A binder at this site on bacterial isopentenyl-diphosphate Delta-isomerase has to reconcile two kinds of chemistry. Leucine, valine and aromatic side chains lie among numerous carboxylates, so covering the nonpolar surface also brings the binder close to charges that need either water or a polar partner.

Target sequence: MRRGPGNRPRASVGSLLVSEESVVLIDEEDRELGVGEKLAVHVSGQLHRAFSVFAFNPAGELLLQRRALGKYHSPGLWTNSACGHPRPGETTEAAAARRFREELGIDAGALREVGILRYRAELADLVENELDHLLVCEVSVDPDPDPDEVVEWRFVPVAELDAWIARARETEFTAWFPPAWEIVSPALPSSRA

The starting design is an 80-residue helical minibinder: GESALALLLRAAKAHFDDLDGRVPFSPEEIERIQAAAREQVKAMSPSRARRLDEFVARVARRGSVPTRDLFRFLSDFMIR

This is the structural model for those sequences.
Amino acid sequence: MRRGPGNRPRASVGSLLVSEESVVLIDEEDRELGVGEKLAVHVSGQLHRAFSVFAFNPAGELLLQRRALGKYHSPGLWTNSACGHPRPGETTEAAAARRFREELGIDAGALREVGILRYRAELADLVENELDHLLVCEVSVDPDPDPDEVVEWRFVPVAELDAWIARARETEFTAWFPPAWEIVSPALPSSRA
Amino acid sequence: GESALALLLRAAKAHFDDLDGRVPFSPEEIERIQAAAREQVKAMSPSRARRLDEFVARVARRGSVPTRDLFRFLSDFMIR
Repeated sequence: MRRGPGNRPRASVGSLLVSEESVVLIDEEDRELGVGEKLAVHVSGQLHRAFSVFAFNPAGELLLQRRALGKYHSPGLWTNSACGHPRPGETTEAAAARRFREELGIDAGALREVGILRYRAELADLVENELDHLLVCEVSVDPDPDPDEVVEWRFVPVAELDAWIARARETEFTAWFPPAWEIVSPALPSSRA
Repeated sequence: GESALALLLRAAKAHFDDLDGRVPFSPEEIERIQAAAREQVKAMSPSRARRLDEFVARVARRGSVPTRDLFRFLSDFMIR
């Protein structure tokens, strides 16, 4: 027997904010198992969905960002154009477009998934345990980045990037970028010419 | 020294499965967090520095914060 009338207050502003800070829990086949609170998932190391964007200009140069020095995770390191986590109910492409705009101040071109990186890393007291969906797009203008996210950016020719990774993989790049690039680079149409 | 974000994360980890509760801080923890925050803000943009300082001030004033508020704050500052 329920006690009294079924009074349930409407969700508060806090409920909306918690929804925005949720990630999609998955199995190894990217099937959705549920939702989790973002910080808790990164503490427990539960497998969740993520994405990384690789944006190219018309000359075929990759837009790299250097992560802001105030960031806790991988401060000051070079990485792909943008990254993040889909929210529950958000497609990976929609999430990538949203985060690209937030970090870089410009719109991504049409986003296309080219691969998935199975990625697990422990960093201080956090664990990233992800299926990282790798998306490519084009941009035709220079970014106008959020300085809280990005301290520096460059468009880098593929050959120069490959040489840079070879000499500085462990000191200048985020841990996920070189293995993600190994998947993305062969999938680019121009590399087949 | 341990950063203010790392000290706050340590407190959050003890309340990982208590999202509807509050995270308490001892006076000693508050002093350590305040000292670490004064150093950590030097590497931040003015807006991020203000957000950290304001959050730490809430912790110091109240001696606790809602678990969800701490988790949201840390997610913003620590996760990609």

All structures and outcomes are computed rather than measured, with each effect taken from a model's assessment of the predicted interface. Each design is compared with its parent, the best design up to that point, and substitutions always refer to the binder.

Variant I79V is predicted to behave as a compromised binder. In the parent, I79 lies in the C-terminal loop and rests against target K38, L39 and H42. Valine keeps K38 and H42 but loses L39, and the pose shifts. The additional carbon of isoleucine probably supplies the reach needed to meet that leucine.

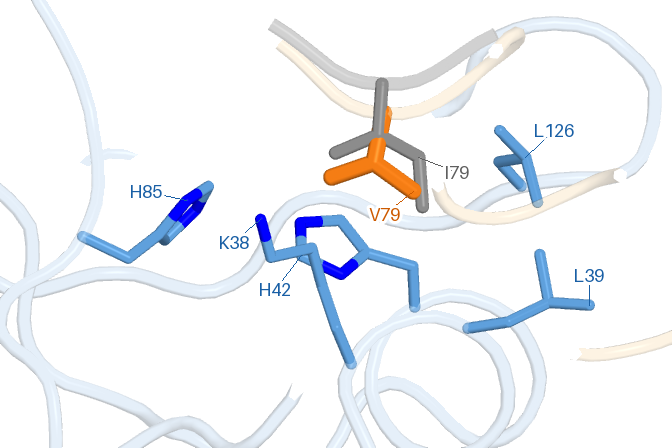
I79V beside target K38, L39 and H42, with the old side chain gray, the new one orange and target residues blue. These views use one predicted model apiece and draw its polar contacts as dashes; the discussion ignores those that don't recur across predictions.

The binder is changed by L9W, and severe impairment of predicted binding follows. L9, in helix 1, fits against target L39, D125 and L126. With tryptophan, the binder can no longer be placed reliably on the target. A plausible reading is that the rigid indole is too large for the space leucine occupies.

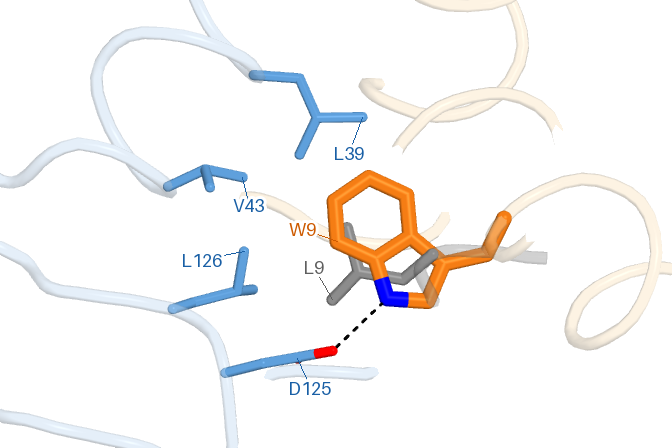
L9W with target L39, V43, D125 and L126.

In the modelled complex, R48D is an affinity-enhancing substitution. R48, in helix 3, only grazes target G70, K71 and D148. Aspartate places a like charge near D148, so the local contacts do not explain the gain. The benefit may be indirect: binder L9 gains contact with target Y72, while binder M78 and R80 form backbone hydrogen bonds to target H73 and H85, respectively. This design becomes the parent.

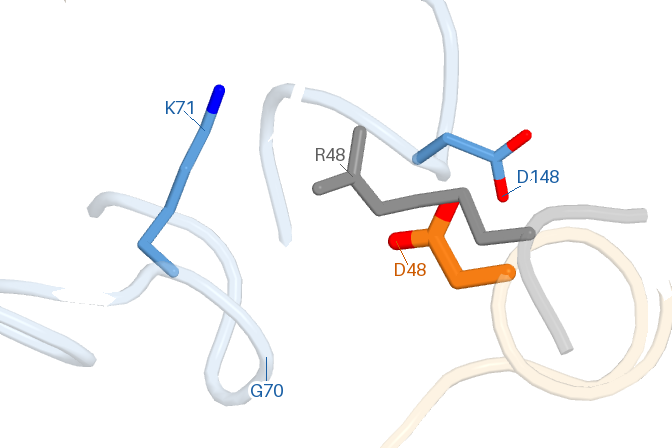
R48D with target G70, K71 and D148.

Variant D69T behaves as a weaker binder in the prediction. Neither residue at this helix 4 position makes a persistent target contact. Elsewhere, binder F16 loses target L39, the M78 hydrogen bond to target H73 disappears, and binder D76 approaches the like charge of target E21. Threonine, which is branched close to the backbone, may disturb the helix.

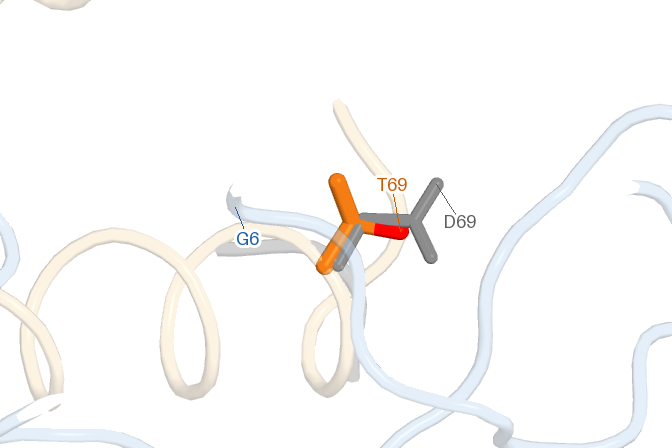
D69T with target G6.

The K13R substitution brings a predicted impairment of binding. K13, in helix 1, lies against target V43 and forms a salt bridge with target D125. Arginine retains V43 but exchanges the bridge for a hydrogen bond to the D125 backbone. Binder F16 also loses target L39, and binder M78 its bond to target H73, suggesting that the larger group fits less well despite its equal charge.

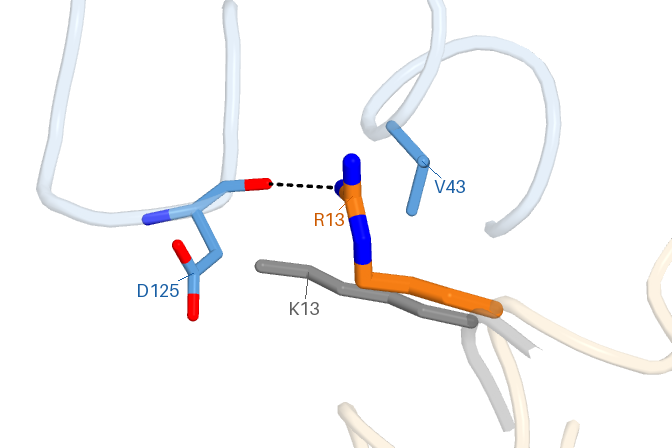
K13R with target V43 and D125.

For the binder in complex with the target, R72K is computed to reduce affinity. Both residues at this helix 4 position contact target E21 and form a salt bridge with it. The cost may arise elsewhere: although binder F71 gains target A40, binder L9, F16 and M78 lose their respective links to target Y72, L39 and H73, and binder D76 nears the negative charge of E21.

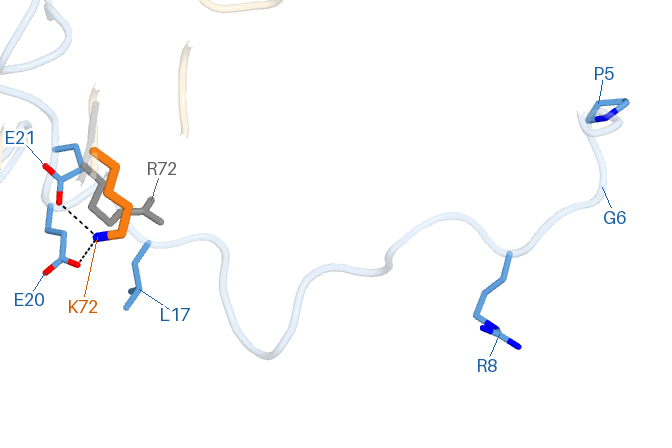
R72K with target L17, E20 and E21.

Variant F16L is predicted to be an improved binder. In the loop after helix 1, phenylalanine covers target L39, A40 and V43, whereas leucine contacts only A40 and V43. Binder L9 trades target Y72 for D125, and the binder's K13 salt bridge and M78 hydrogen bond are lost. These contacts do not account for the improvement, though leucine may fit the small nonpolar patch more easily. F16L is carried forward with R48D.

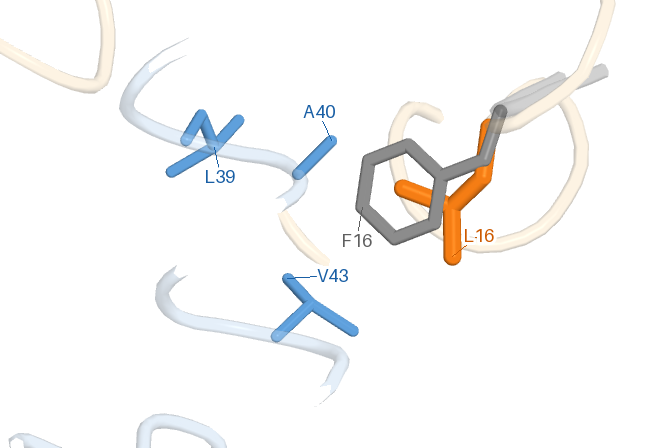
F16L with target L39, A40 and V43.

The binder is changed by D48Y and I79T together, and predicted binding declines. Tyrosine removes the like-charge pairing with target D148 and lies against that residue. Threonine hydrogen-bonds to target K38 and retains H42, but loses L39. That loss echoes I79V and may contribute, although this design does not separate the two substitutions.

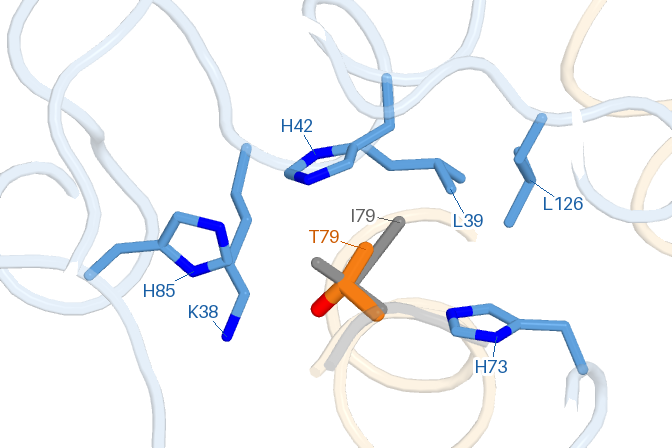
I79T with target K38, L39 and H42.

In the modelled complex, F71D is a strongly affinity-reducing substitution. The phenyl ring on helix 4 lies against target E37 and L39. Aspartate still reaches L39 but sets a negative charge beside E37, and binder R80 loses a hydrogen bond to target S52. Repulsion and the cost of holding a carboxylate against a leucine are likely causes.

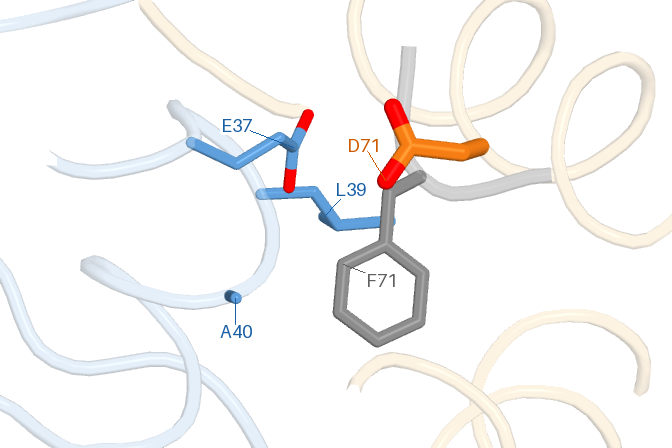
F71D with target E37, L39 and A40.

Variant R80L is expected to be a compromised binder. The terminal arginine forms salt bridges with target E128, E130 and D132, hydrogen-bonds to S52, and contacts C83 and W176. Leucine touches only target C83 and H85. The decline most likely reflects an acidic cluster left without its positive partner.

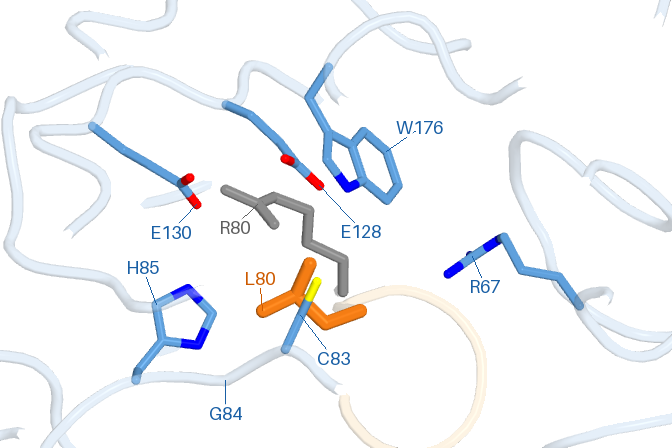
R80L with target C83, H85, E128, E130 and W176.

Combining M78F with I79Y leads to a large impairment of predicted binding. At the end of helix 4, phenylalanine keeps the methionine's contacts with target Y72 and L126 and adds L39, while the adjacent tyrosine retains target K38 and H42 but loses L39. Binder L19 also leaves target E37, and binder D76 loses a backbone hydrogen bond to target K71. Two rings may crowd this region, but neither can be blamed individually.

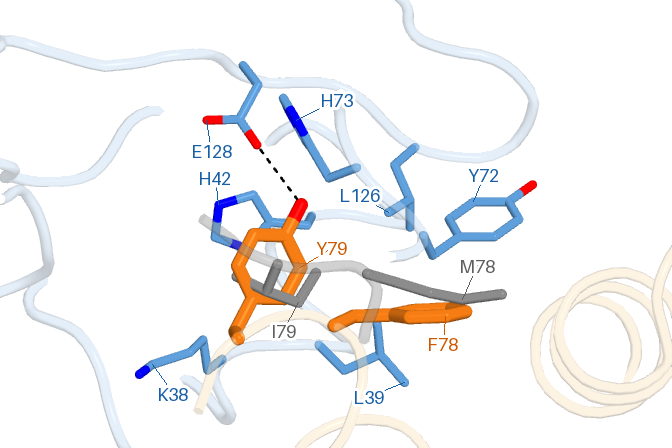
M78F and I79Y with target K38, L39, H42, Y72 and L126.

The A43I substitution is computed to lower affinity. Alanine in helix 2 makes only marginal contact with target L69, and isoleucine is similarly peripheral to L69 and G70. Binder A6 and L9 gain target Y72 and binder S45 hydrogen-bonds to target D148, while L9 loses target D125. These mixed changes offer no clear explanation.

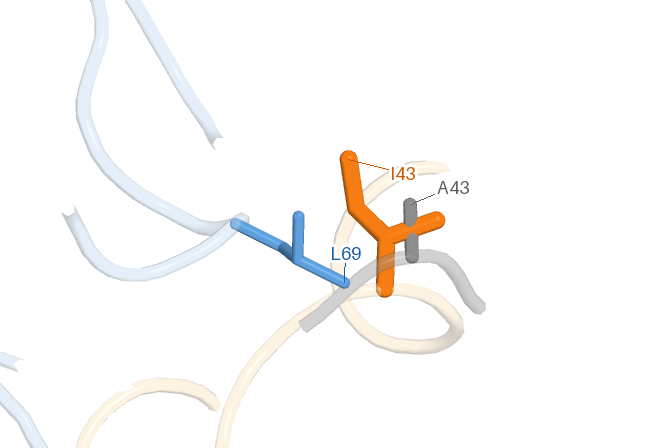
A43I with target L69.

The variant carrying F71A and F77M behaves as an improved binder in the prediction. In helix 4, alanine keeps target L39 and gives up E37, while methionine only brushes target Y72, lacking the backbone hydrogen bond F77 makes there. Binder L16 gains target L39, and binder S75 meets target K38 and hydrogen-bonds to the L39 backbone. The smaller side chains may let the helix settle differently, offsetting lost hydrogen bonds to target K71 and S52. Their separate contributions are unknown, and both pass into the parent.

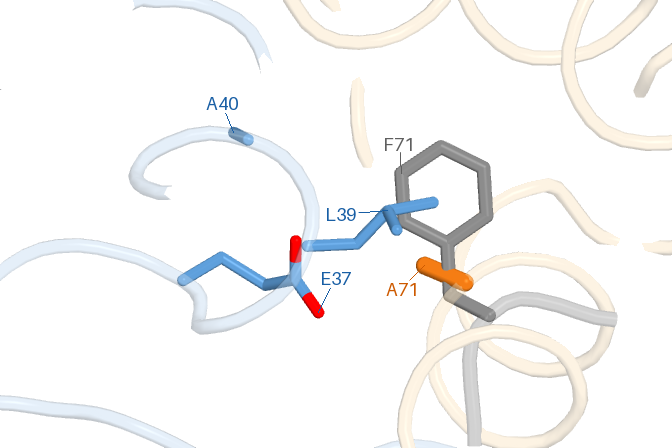
F71A with target E37, L39 and A40.

The binder is changed by D69E, with essentially no net effect on predicted binding, so the parent is retained. Neither acid has a lasting target contact. Unlike threonine, glutamate preserves the charge and suits a helix, either of which could explain why it is tolerated.

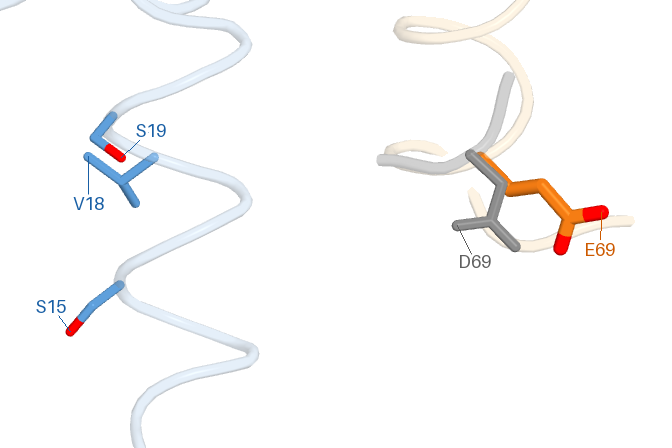
D69E with target S15, V18 and S19.

In the modelled complex, R61D is roughly affinity-neutral and is not carried forward. This helix 3 position does not engage the target with either side chain, which probably explains why a charge reversal matters so little. Binder R72 loses its contact with target L17 at no evident cost.

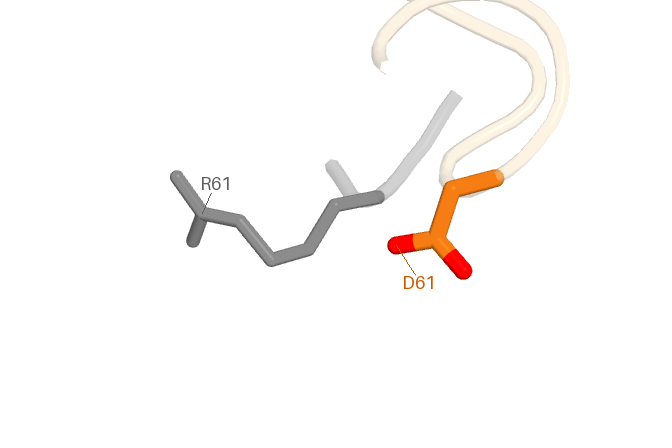
R61D, with no target residue near enough to be drawn.

Variant S75G is predicted to be about equivalent to the parent, which stays in place. Serine in helix 4 contacts target K38 and hydrogen-bonds to the L39 backbone, whereas glycine scarcely reaches either. A new hydrogen bond from binder S45 to target D148 may compensate, or the serine's contacts may simply be worth little.

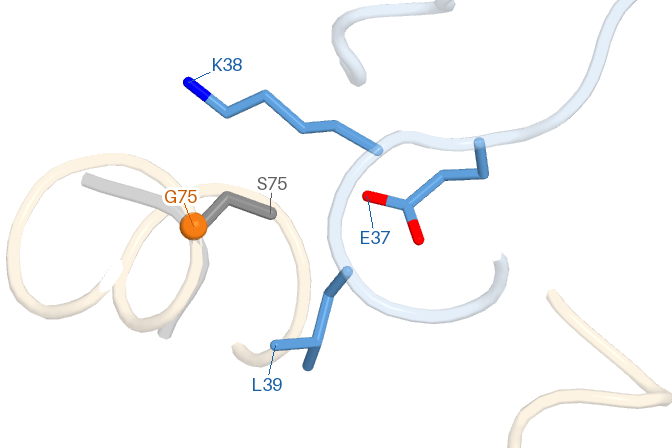
S75G with target E37, K38 and L39.

When S47N and L74V are introduced together, predicted binding is impaired. S47, in helix 3, hydrogen-bonds to target D148, but asparagine only skims D148 and E149. In helix 4, valine preserves the leucine's contact with target L39. The lost hydrogen bond, the lower helix propensity of valine, or both could be responsible.

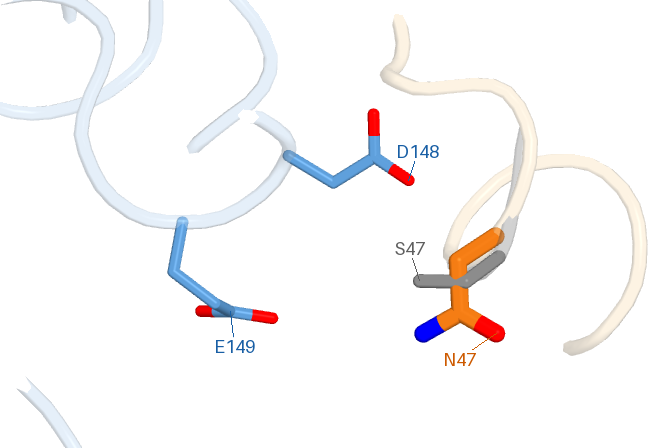
S47N with target D148 and E149.

The pairing of L9W with R80Y is computed to reduce affinity sharply. In the parent, L9 contacts target L39 and L126, and R80 pairs with target E128, E130 and D132. The variant has no dependable bound arrangement from which to read contacts. L9W has this effect alone in the starting design and may suffice here, while tyrosine also removes the charge that complements the acidic cluster.

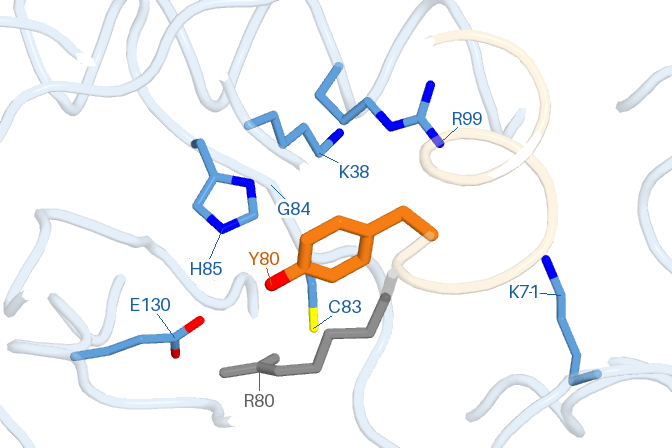
R80Y with target K38, K71, C83, H85 and E130.

The best design overall carries F16L, R48D, F71A and F77M. Its interface is modelled with confidence, and its predicted binding is far better than that of the starting design.

Final sequence: GESALALLLRAAKAHLDDLDGRVPFSPEEIERIQAAAREQVKAMSPSDARRLDEFVARVARRGSVPTRDLARFLSDMMIR

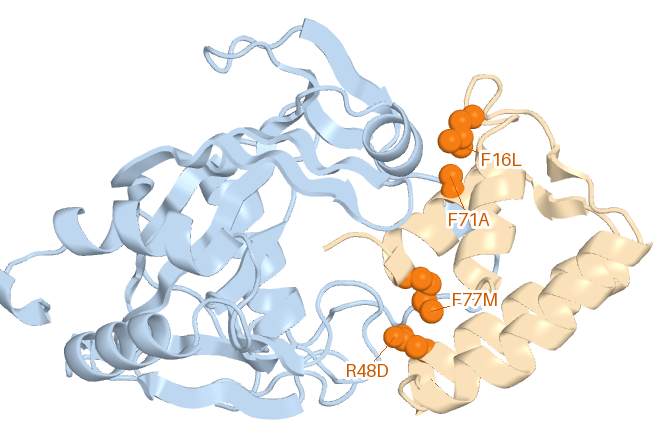
The final complex, with the target pale blue, the binder pale orange and side chains that differ from the start as orange spheres.

The predictions favor a binder that covers target L39, A40, V43, Y72 and L126 with moderately sized nonpolar side chains: leucine at binder positions 9 and 16 and isoleucine at 79, supported by L74 and M78. Around this patch they favor specific charged partners, namely binder R80 for target E128, E130 and D132, K13 near target D125, and R72 for target E21. Binder S47 may contribute through target D148. They also prefer aspartate to arginine at binder position 48, and A71 with M77 to two phenylalanines, apparently through indirect effects on fit.

The predictions disfavor tryptophan at binder position 9, paired aromatic rings at 78 and 79, a shorter side chain at 79, an uncharged residue at 80, and a carboxylate at 71 beside target E37. Binder positions 61 and 75 tolerate the substitutions tested, while position 69 accepts either acid but fares worse with threonine.